The binder covers a largely helical surface of a DUF2513 domain-containing protein from Alphaproteobacteria, where acidic side chains lie beside a tyrosine and a cluster of leucines. The binder is a nanobody, and residues are numbered sequentially along each chain, not by an antibody scheme. All structures and outcomes here are computed, not measured.

Target: MKRDDEYIRQLLLDLEASEETDLVSTLLISSDEEQEKQYYHLQLLCDAALMKEVQTGVFRMTNQGHDFVSAIRSDTVWKKTKTGAGKLGGVSLEILRDIATAYIKDEVKKVLGISLP

Starting binder: EVQLVESGGGVVQPGRSLRLSCAASGFTVSLSFMHWVRQAPGKGLEWIGYIGSTGKTNYNPSLKSLVTISRDDSTNTLYLQMNSLRAEDTAIYYCAKARFYSPNSSNINQLAYWGKGTLVTVSS

Predicted starting complex, target first:
């Protein structure tokens, strides 16, 4: 199953919109394609430290995950991030986060005149 | 902002077919878990079915021979096709979005966003 970065963005936006702090998602013996897709992407988010599996099948967004979703909530930042990643032939989730952060830092400089490290 | 707008309701004769539309904004339908639910006059909510992010559909067993859920990714629109309509199909029809996939897909309590509904009246 290929990583679907649009699916990841939507999942994080939906988590941010929820008042609940945890997402319960377990992979059963079932061949349910929707469950497999959701669980696989939660594992990828955990691998990138954007989410944490606090118990088997129980996931929460990390502080780094919140920072990432904050950056990519903007359609403009998201489009620029995907374009930058595409020029590199695809990138890891960690590098995708770093690209999104770089565009936010550039915006801070334009608006406030402050250069962030 | 998530918005769902149903359309295509109206008065239709028994035995006819009708297709309802749900125009979505603020999210991508093809990445989401989209449901149809109806409420007949004086009755509770009745789950019709869903289409998930993989394109898999699942239907209320009592309705599965009468309905088809589909979507058009290019217009970000959800559809409900209804066939062989009867007077008992008179209801307000809602489209709704869940935030996450749940194995208990017929549980309407998980639906986070709802449209205002479109009225279908089946009358001769």
């Amino acid at each position: 199953m290929k990583r679907d970065d649009e699916y990841i963005r939507q999942l994080l936006l939906d988590l941010e919109a929820s008042e609940e702090t945890d997402l319960v998602s377990t992979l059963l013996i079932s061949s349910d394609e929707e469950q497999e897709k959701q669980y696989y992407h939660l594992q990828l988010l955990c691998d990138a430290a954007l989410m944490k599996e606090v118990q088997t099948g129980v996931f929460r967004m990390t502080n780094q995950g919140h920072d990432f979703v904050s950056a990519i909530r903007s359609d403009t930042v998201w489009k620029k991030t995907k374009t930058g990643a595409g020029k590199l032939g695809g990138v890891s989730l960690e590098i995708l986060r770093d690209i999104a952060t770089a565009y936010i830092k550039d915006e801070v400089k334009k608006v406030l005149g402050i250069s962030l490290p | 902002e998530v918005q769902l707008v149903e359309s295509g309701g109206g008065v239709v004769q028994p035995g006819r077919s009708l297709r309802l539309s749900c125009a979505a904004s603020g999210f991508t339908v093809s990445l989401s878990f989209m449901h149809w639910v109806r409420q007949a006059p004086g009755k509770g909510l009745e789950w019709i079915g869903y289409i998930g992010s993989t394109g898999k559909t699942n239907y209320n067993p009592s309705l599965k021979s009468l309905v088809t859920i589909s979507r058009d990714d290019s217009t970000n629109t959800l559809y409900l096709q209804m066939n062989s309509l009867r007077a008992e199909d008179t209801a307000i029809y809602y489209c709704a979005k869940a935030r996450f996939y749940s194995p208990n897909s017929s549980n309407i309590n998980q639906l986070a966003y709802w449209g205002k509904g479109t009225l279908v009246t089946v009358s001769s």

At the start, the binder's CDR1 loop lies against target E6, Y7, Q10 and E34, while CDR2 meets target Y7, D32, E33 and E34. CDR3 reaches the leucines and polar target residues including D14, D32 and Q38. Each design is made from the best so far, the incumbent, and compared with it.

## Design 1: positions 52 and 54

Two CDR2 mutations, G to Q at position 52 and T to N at position 54, together rank far lower. Binder G52 only grazes target E34, whereas T54 rests against target E33 and E34 and hydrogen-bonds to the latter. The variant cannot be placed reliably on the target, and the pairing hides which mutation is responsible.

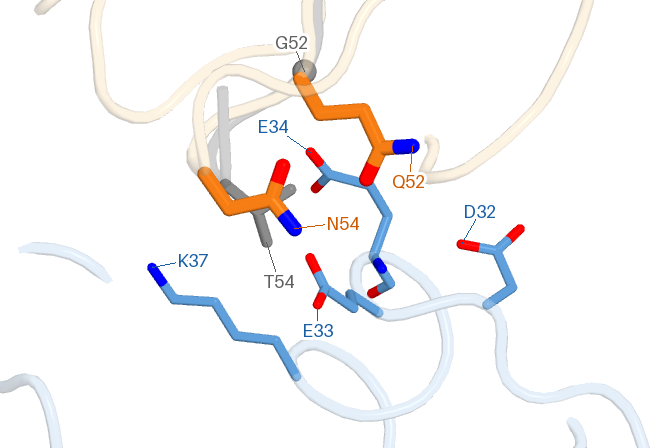
G to Q at position 52 and T to N at position 54 are laid onto the earlier pose, with old side chains gray, new ones orange, and target D32, E33, E34 and K37 blue. Only one of the repeated predictions is pictured each time, with dashes for its possible hydrogen bonds; the discussion ignores those that don't recur across predictions.

## Design 2: position 52

G to Y at position 52, alone, is predicted to destabilize the complex severely. Glycine's slight contact with target E34 gives way to an uncertain binding arrangement. There may be no room here for an aromatic ring.

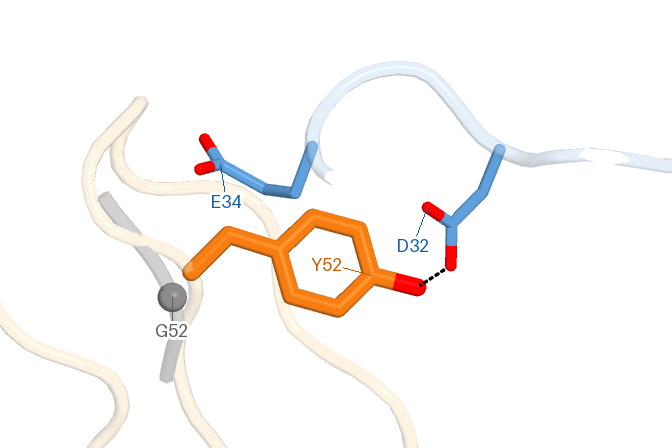
G to Y at position 52, with target D32 and E34.

## Design 3: position 33

With F to L at position 33, in CDR1, the design ranks higher and becomes the incumbent. Phenylalanine presses against target E34, which leucine hardly reaches. Binder Y50 gains a hydrogen bond to target D32, while binder T54 loses one to target E34. The smaller side chain may let neighboring residues settle more favorably.

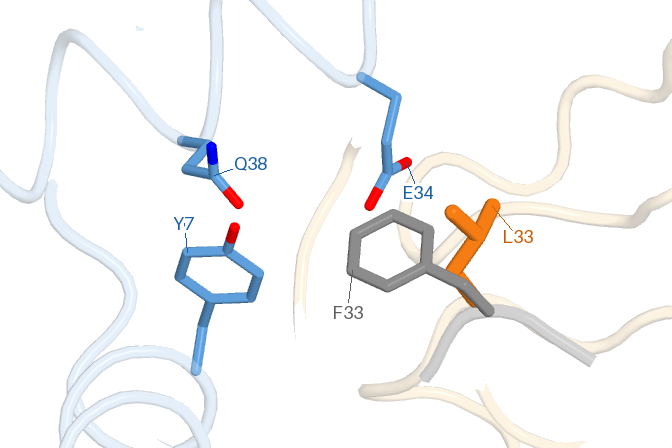
F to L at position 33, with target Y7, E34 and Q38.

## Design 4: position 31

L to S at position 31, also in CDR1, is predicted to diminish binding greatly. Leucine nestles against target E6, Y7 and Q10, but serine yields no dependable placement. A small polar group probably cannot replace leucine's cover over the tyrosine ring and nearby side-chain carbons.

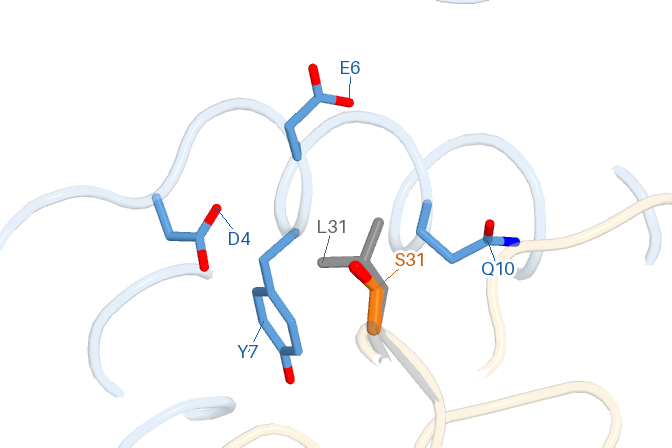
L to S at position 31, laid onto the earlier pose beside target D4, E6, Y7 and Q10.

## Design 5: position 31

The modelled interaction gets much weaker with L to N at position 31. Leucine's contacts with target E6, Y7 and Q10 have no trustworthy counterpart in the variant. Asparagine is closer to leucine in size than serine is, which suggests that this spot needs nonpolar character.

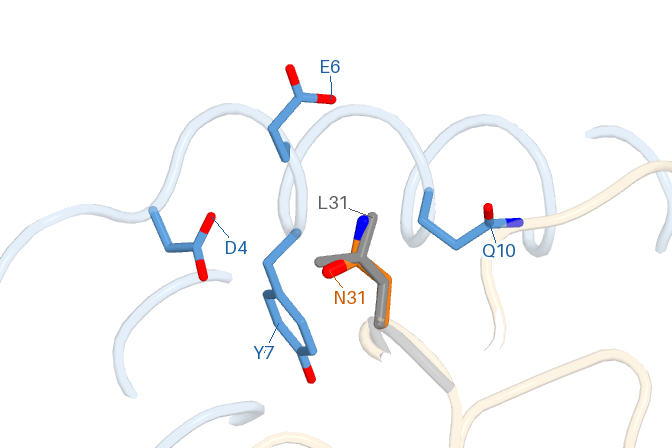
L to N at position 31, laid onto the earlier pose beside target D4, E6, Y7 and Q10.

## Design 6: position 52

G to R at position 52 ranks far below the incumbent. A positive charge might seem suited to target E34, which glycine skims, yet no reliable arrangement emerges. Arginine's bulk may outweigh any attraction.

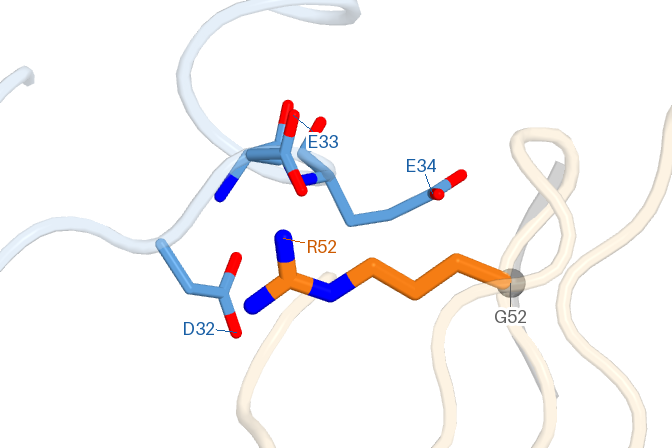
G to R at position 52, laid onto the earlier pose beside target D32, E33 and E34.

## Design 7: position 52

Changing G to K at position 52 is predicted to destabilize the complex sharply. Lysine is slimmer than arginine, but putting it in glycine's place beside target E34 again leaves the pose unresolved. The loop may need glycine's small size or its unusual backbone freedom.

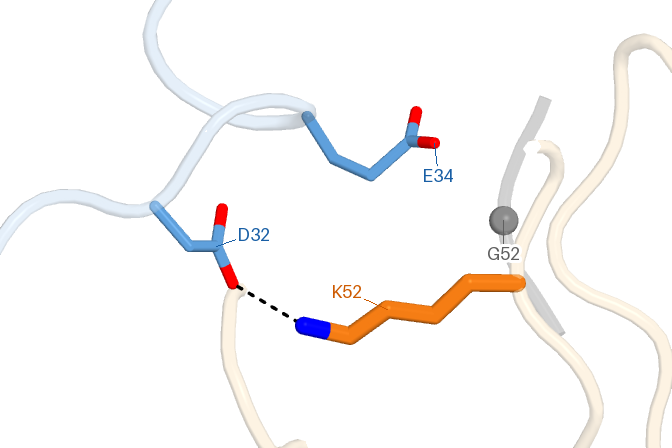
G to K at position 52, with target D32 and E34.

## Design 8: position 54

T to G at position 54 makes the modelled interaction far weaker. In the incumbent, threonine lies against target E33, E34 and K37, with a backbone hydrogen bond to E34. The variant has no convincing placement. Removing the side chain plausibly costs packing and loosens the backbone that makes this bond.

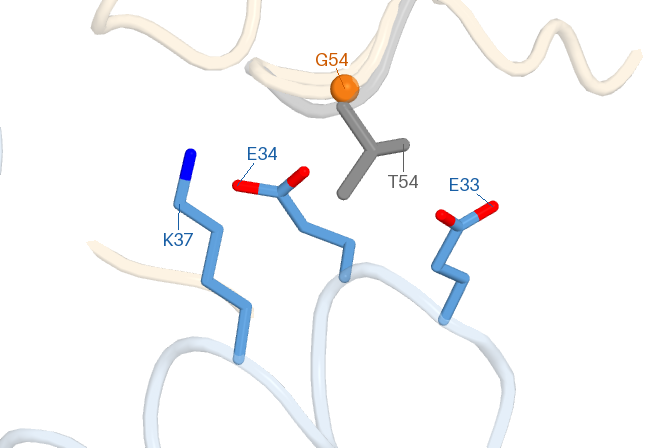
T to G at position 54, with target E33, E34 and K37.

## Design 9: positions 53 and 56

Combining S to T at position 53 with K to Y at position 56, both in CDR2, ranks much lower. Binder S53 touches target Y7 and holds E34 through backbone and side-chain hydrogen bonds, while binder K56 leans on target E33. The new contacts are uncertain. Crowding at position 53 or lost charge at 56 could contribute, but the effects cannot be separated.

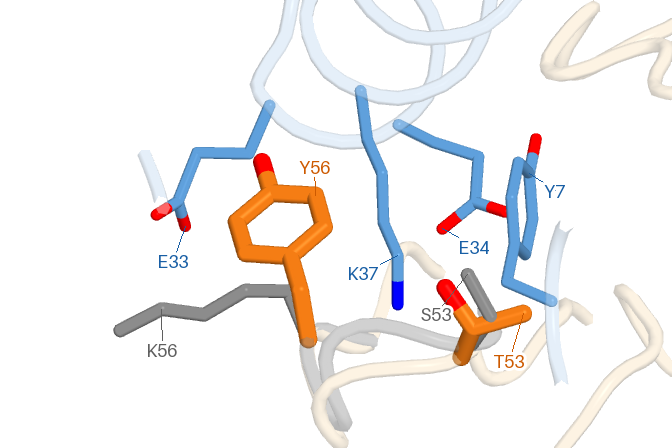
S to T at position 53 and K to Y at position 56, laid onto the earlier pose beside target Y7, E33, E34 and K37.

## Design 10: position 31

L to V at position 31 is predicted to boost binding, and it joins L33 in the incumbent. Valine keeps the contacts with target E6, Y7 and Q10. Binder T28 now touches target E6, hydrogen-bonds to it, and forms a backbone hydrogen bond to Q10, although binder Y50 loses its bond to target D32. A shorter, still nonpolar side chain may let CDR1 approach more closely.

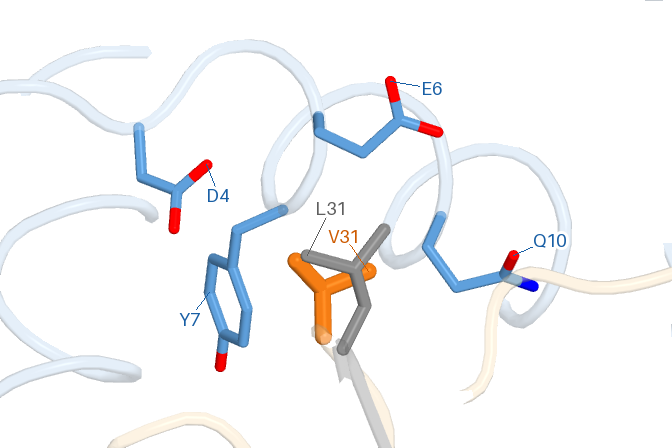
L to V at position 31, with target D4, E6, Y7 and Q10.

## Design 11: position 53

With S to E at position 53, predicted binding diminishes steeply. Serine contacts target Y7, makes backbone hydrogen bonds to E34 and K37, and also bonds to E34 through its hydroxyl. The variant cannot be positioned with confidence. Glutamate's carboxylate cannot donate that last bond and would probably repel target E34.

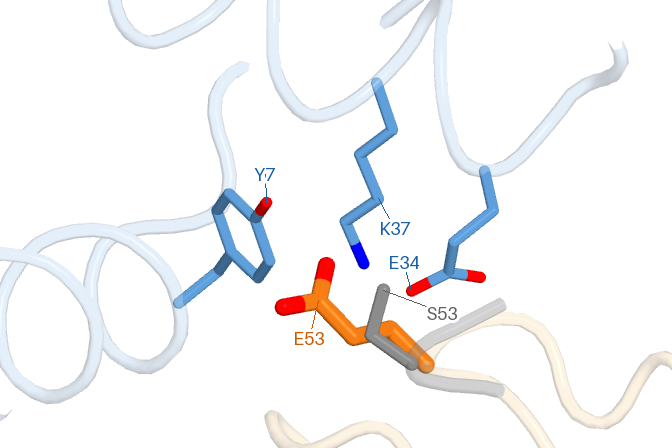
S to E at position 53, laid onto the earlier pose beside target Y7, E34 and K37.

## Design 12: position 103

In CDR3, P to L at position 103 ranks lower. Proline only brushes target Q35, whereas leucine lies against both L28 and Q35, so the contacts do not explain the decline. Proline's rigid ring may help hold the loop in shape.

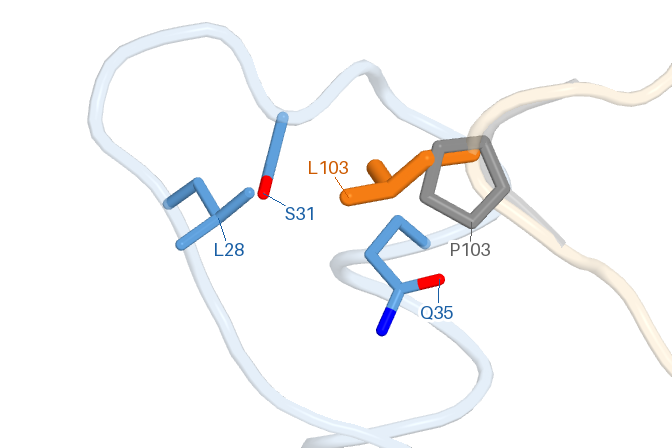
P to L at position 103, with target L28, S31 and Q35.

## Design 13: position 56

K to H at position 56 is predicted to destabilize the complex greatly. Lysine rests on target E33, but histidine meets target Q10 in a different binding pose. A long, positive side chain may help align CDR2 with the acidic stretch around E33.

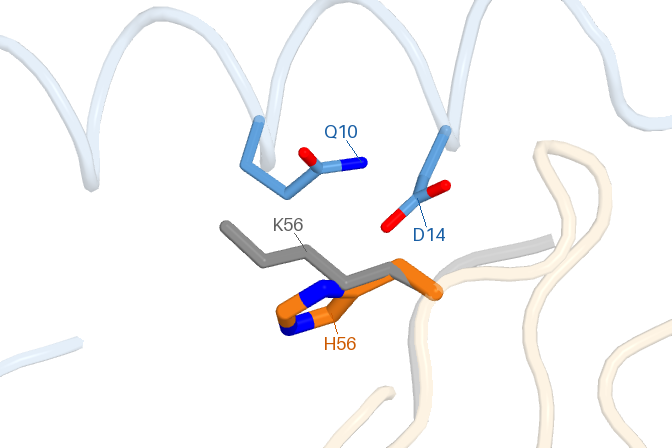
K to H at position 56, with the old binder laid onto the new pose beside target Q10 and D14.

## Design 14: position 52

After G to P at position 52, the modelled interaction is much weaker. The pose shifts: proline contacts target D14 instead of E34, and binder S53 loses a hydrogen bond to target E34. Proline both adds bulk and restricts the backbone, consistent with a loop that relies on glycine.

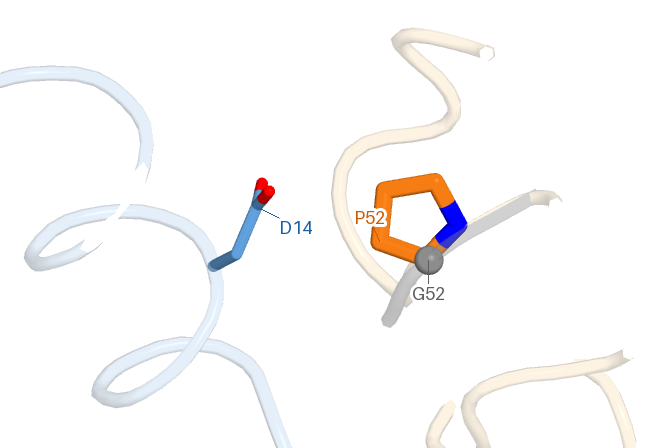
G to P at position 52, with the old binder laid onto the new pose beside target D14.

## Design 15: positions 54 and 104

T to V at position 54 and N to D at position 104 are together predicted to stabilize the complex, and both are carried forward. Valine, shaped like threonine but without a hydroxyl, preserves the contacts with target E33 and K37 and the backbone hydrogen bond to E34. Binder L33 now sits against target E34. Position 104, in CDR3, has no persistent target contact before or after, and neither mutation can be credited alone.

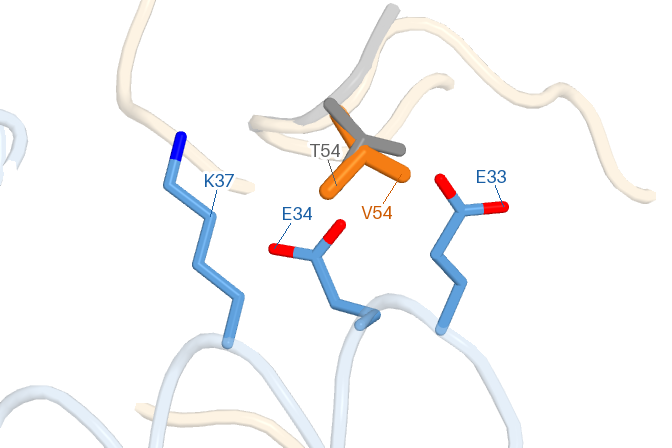
T to V at position 54, with target E33, E34 and K37.

## Design 16: position 99

R to L at position 99, in CDR3, leaves the ranking essentially unchanged, so the incumbent keeps arginine. Both side chains lie against target D14 and S18. This suggests that packing matters more here than positive charge, despite the nearby acid.

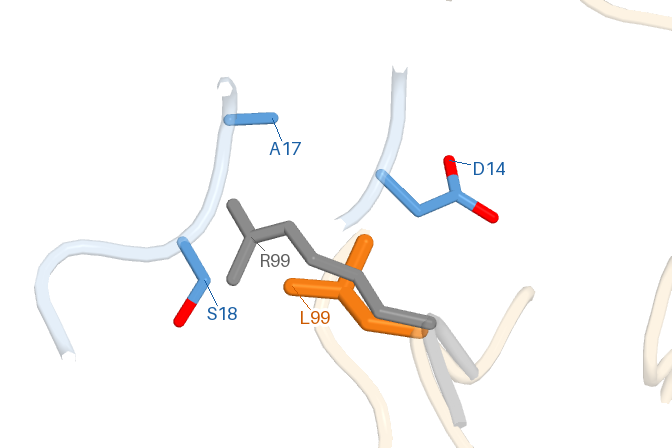
R to L at position 99, with target D14, A17 and S18.

## Design 17: position 100

F to I at position 100, in CDR3, is predicted to diminish binding. Phenylalanine spans target L11, D14, L15, S18 and L23, while isoleucine reaches only D14 and L15. Binder V54, R99 and Y101 also lose packing against target E33, D14 and D32, respectively. The broad ring seems to fill the leucine patch and help seat the rest of the binder.

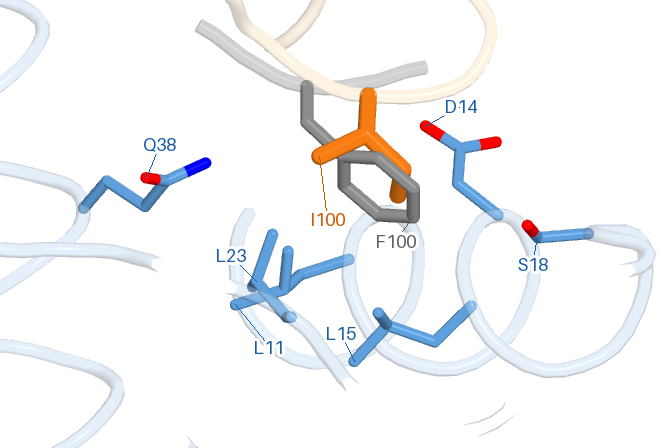
F to I at position 100, with target L11, D14, L15, S18, L23 and Q38.

## What the target wants

The best design is design 15, which carries L to V at position 31, F to L at position 33, T to V at position 54 and N to D at position 104. It ranks far higher than the start, and its interface is predicted with moderate confidence.

Final binder: EVQLVESGGGVVQPGRSLRLSCAASGFTVSVSLMHWVRQAPGKGLEWIGYIGSVGKTNYNPSLKSLVTISRDDSTNTLYLQMNSLRAEDTAIYYCAKARFYSPDSSNINQLAYWGKGTLVTVSS

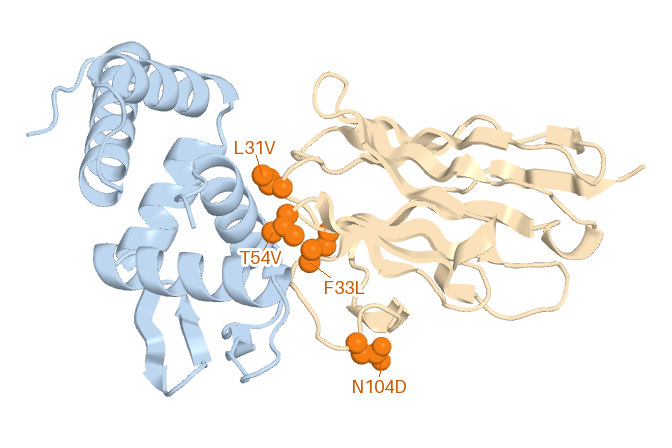
The final complex, with the target pale blue, the binder pale orange, and side chains that differ from the start as orange spheres.

In CDR1, the predictions favor modestly sized nonpolar residues: valine at position 31 against target E6, Y7 and Q10, and leucine at 33 beside target E34. In CDR2, they favor glycine at 52, serine at 53 to hydrogen-bond with target E34, a small branched residue at 54 against target E33 and K37, and lysine at 56 beside target E33.

In CDR3, they favor phenylalanine at 100 over the target's leucines and proline at 103, while 99 accepts arginine or leucine. Binder K97 forms a salt bridge with target D14, and binder Y101 hydrogen-bonds to target D32 and Q38, though neither is tested by mutation.

The predictions argue against replacing binder G52, putting polar residues at 31 or an acid at 53, removing the side chain at 54, and trimming the ring at 100. On this acidic surface, a positive charge appears useful only where the loop can accommodate it.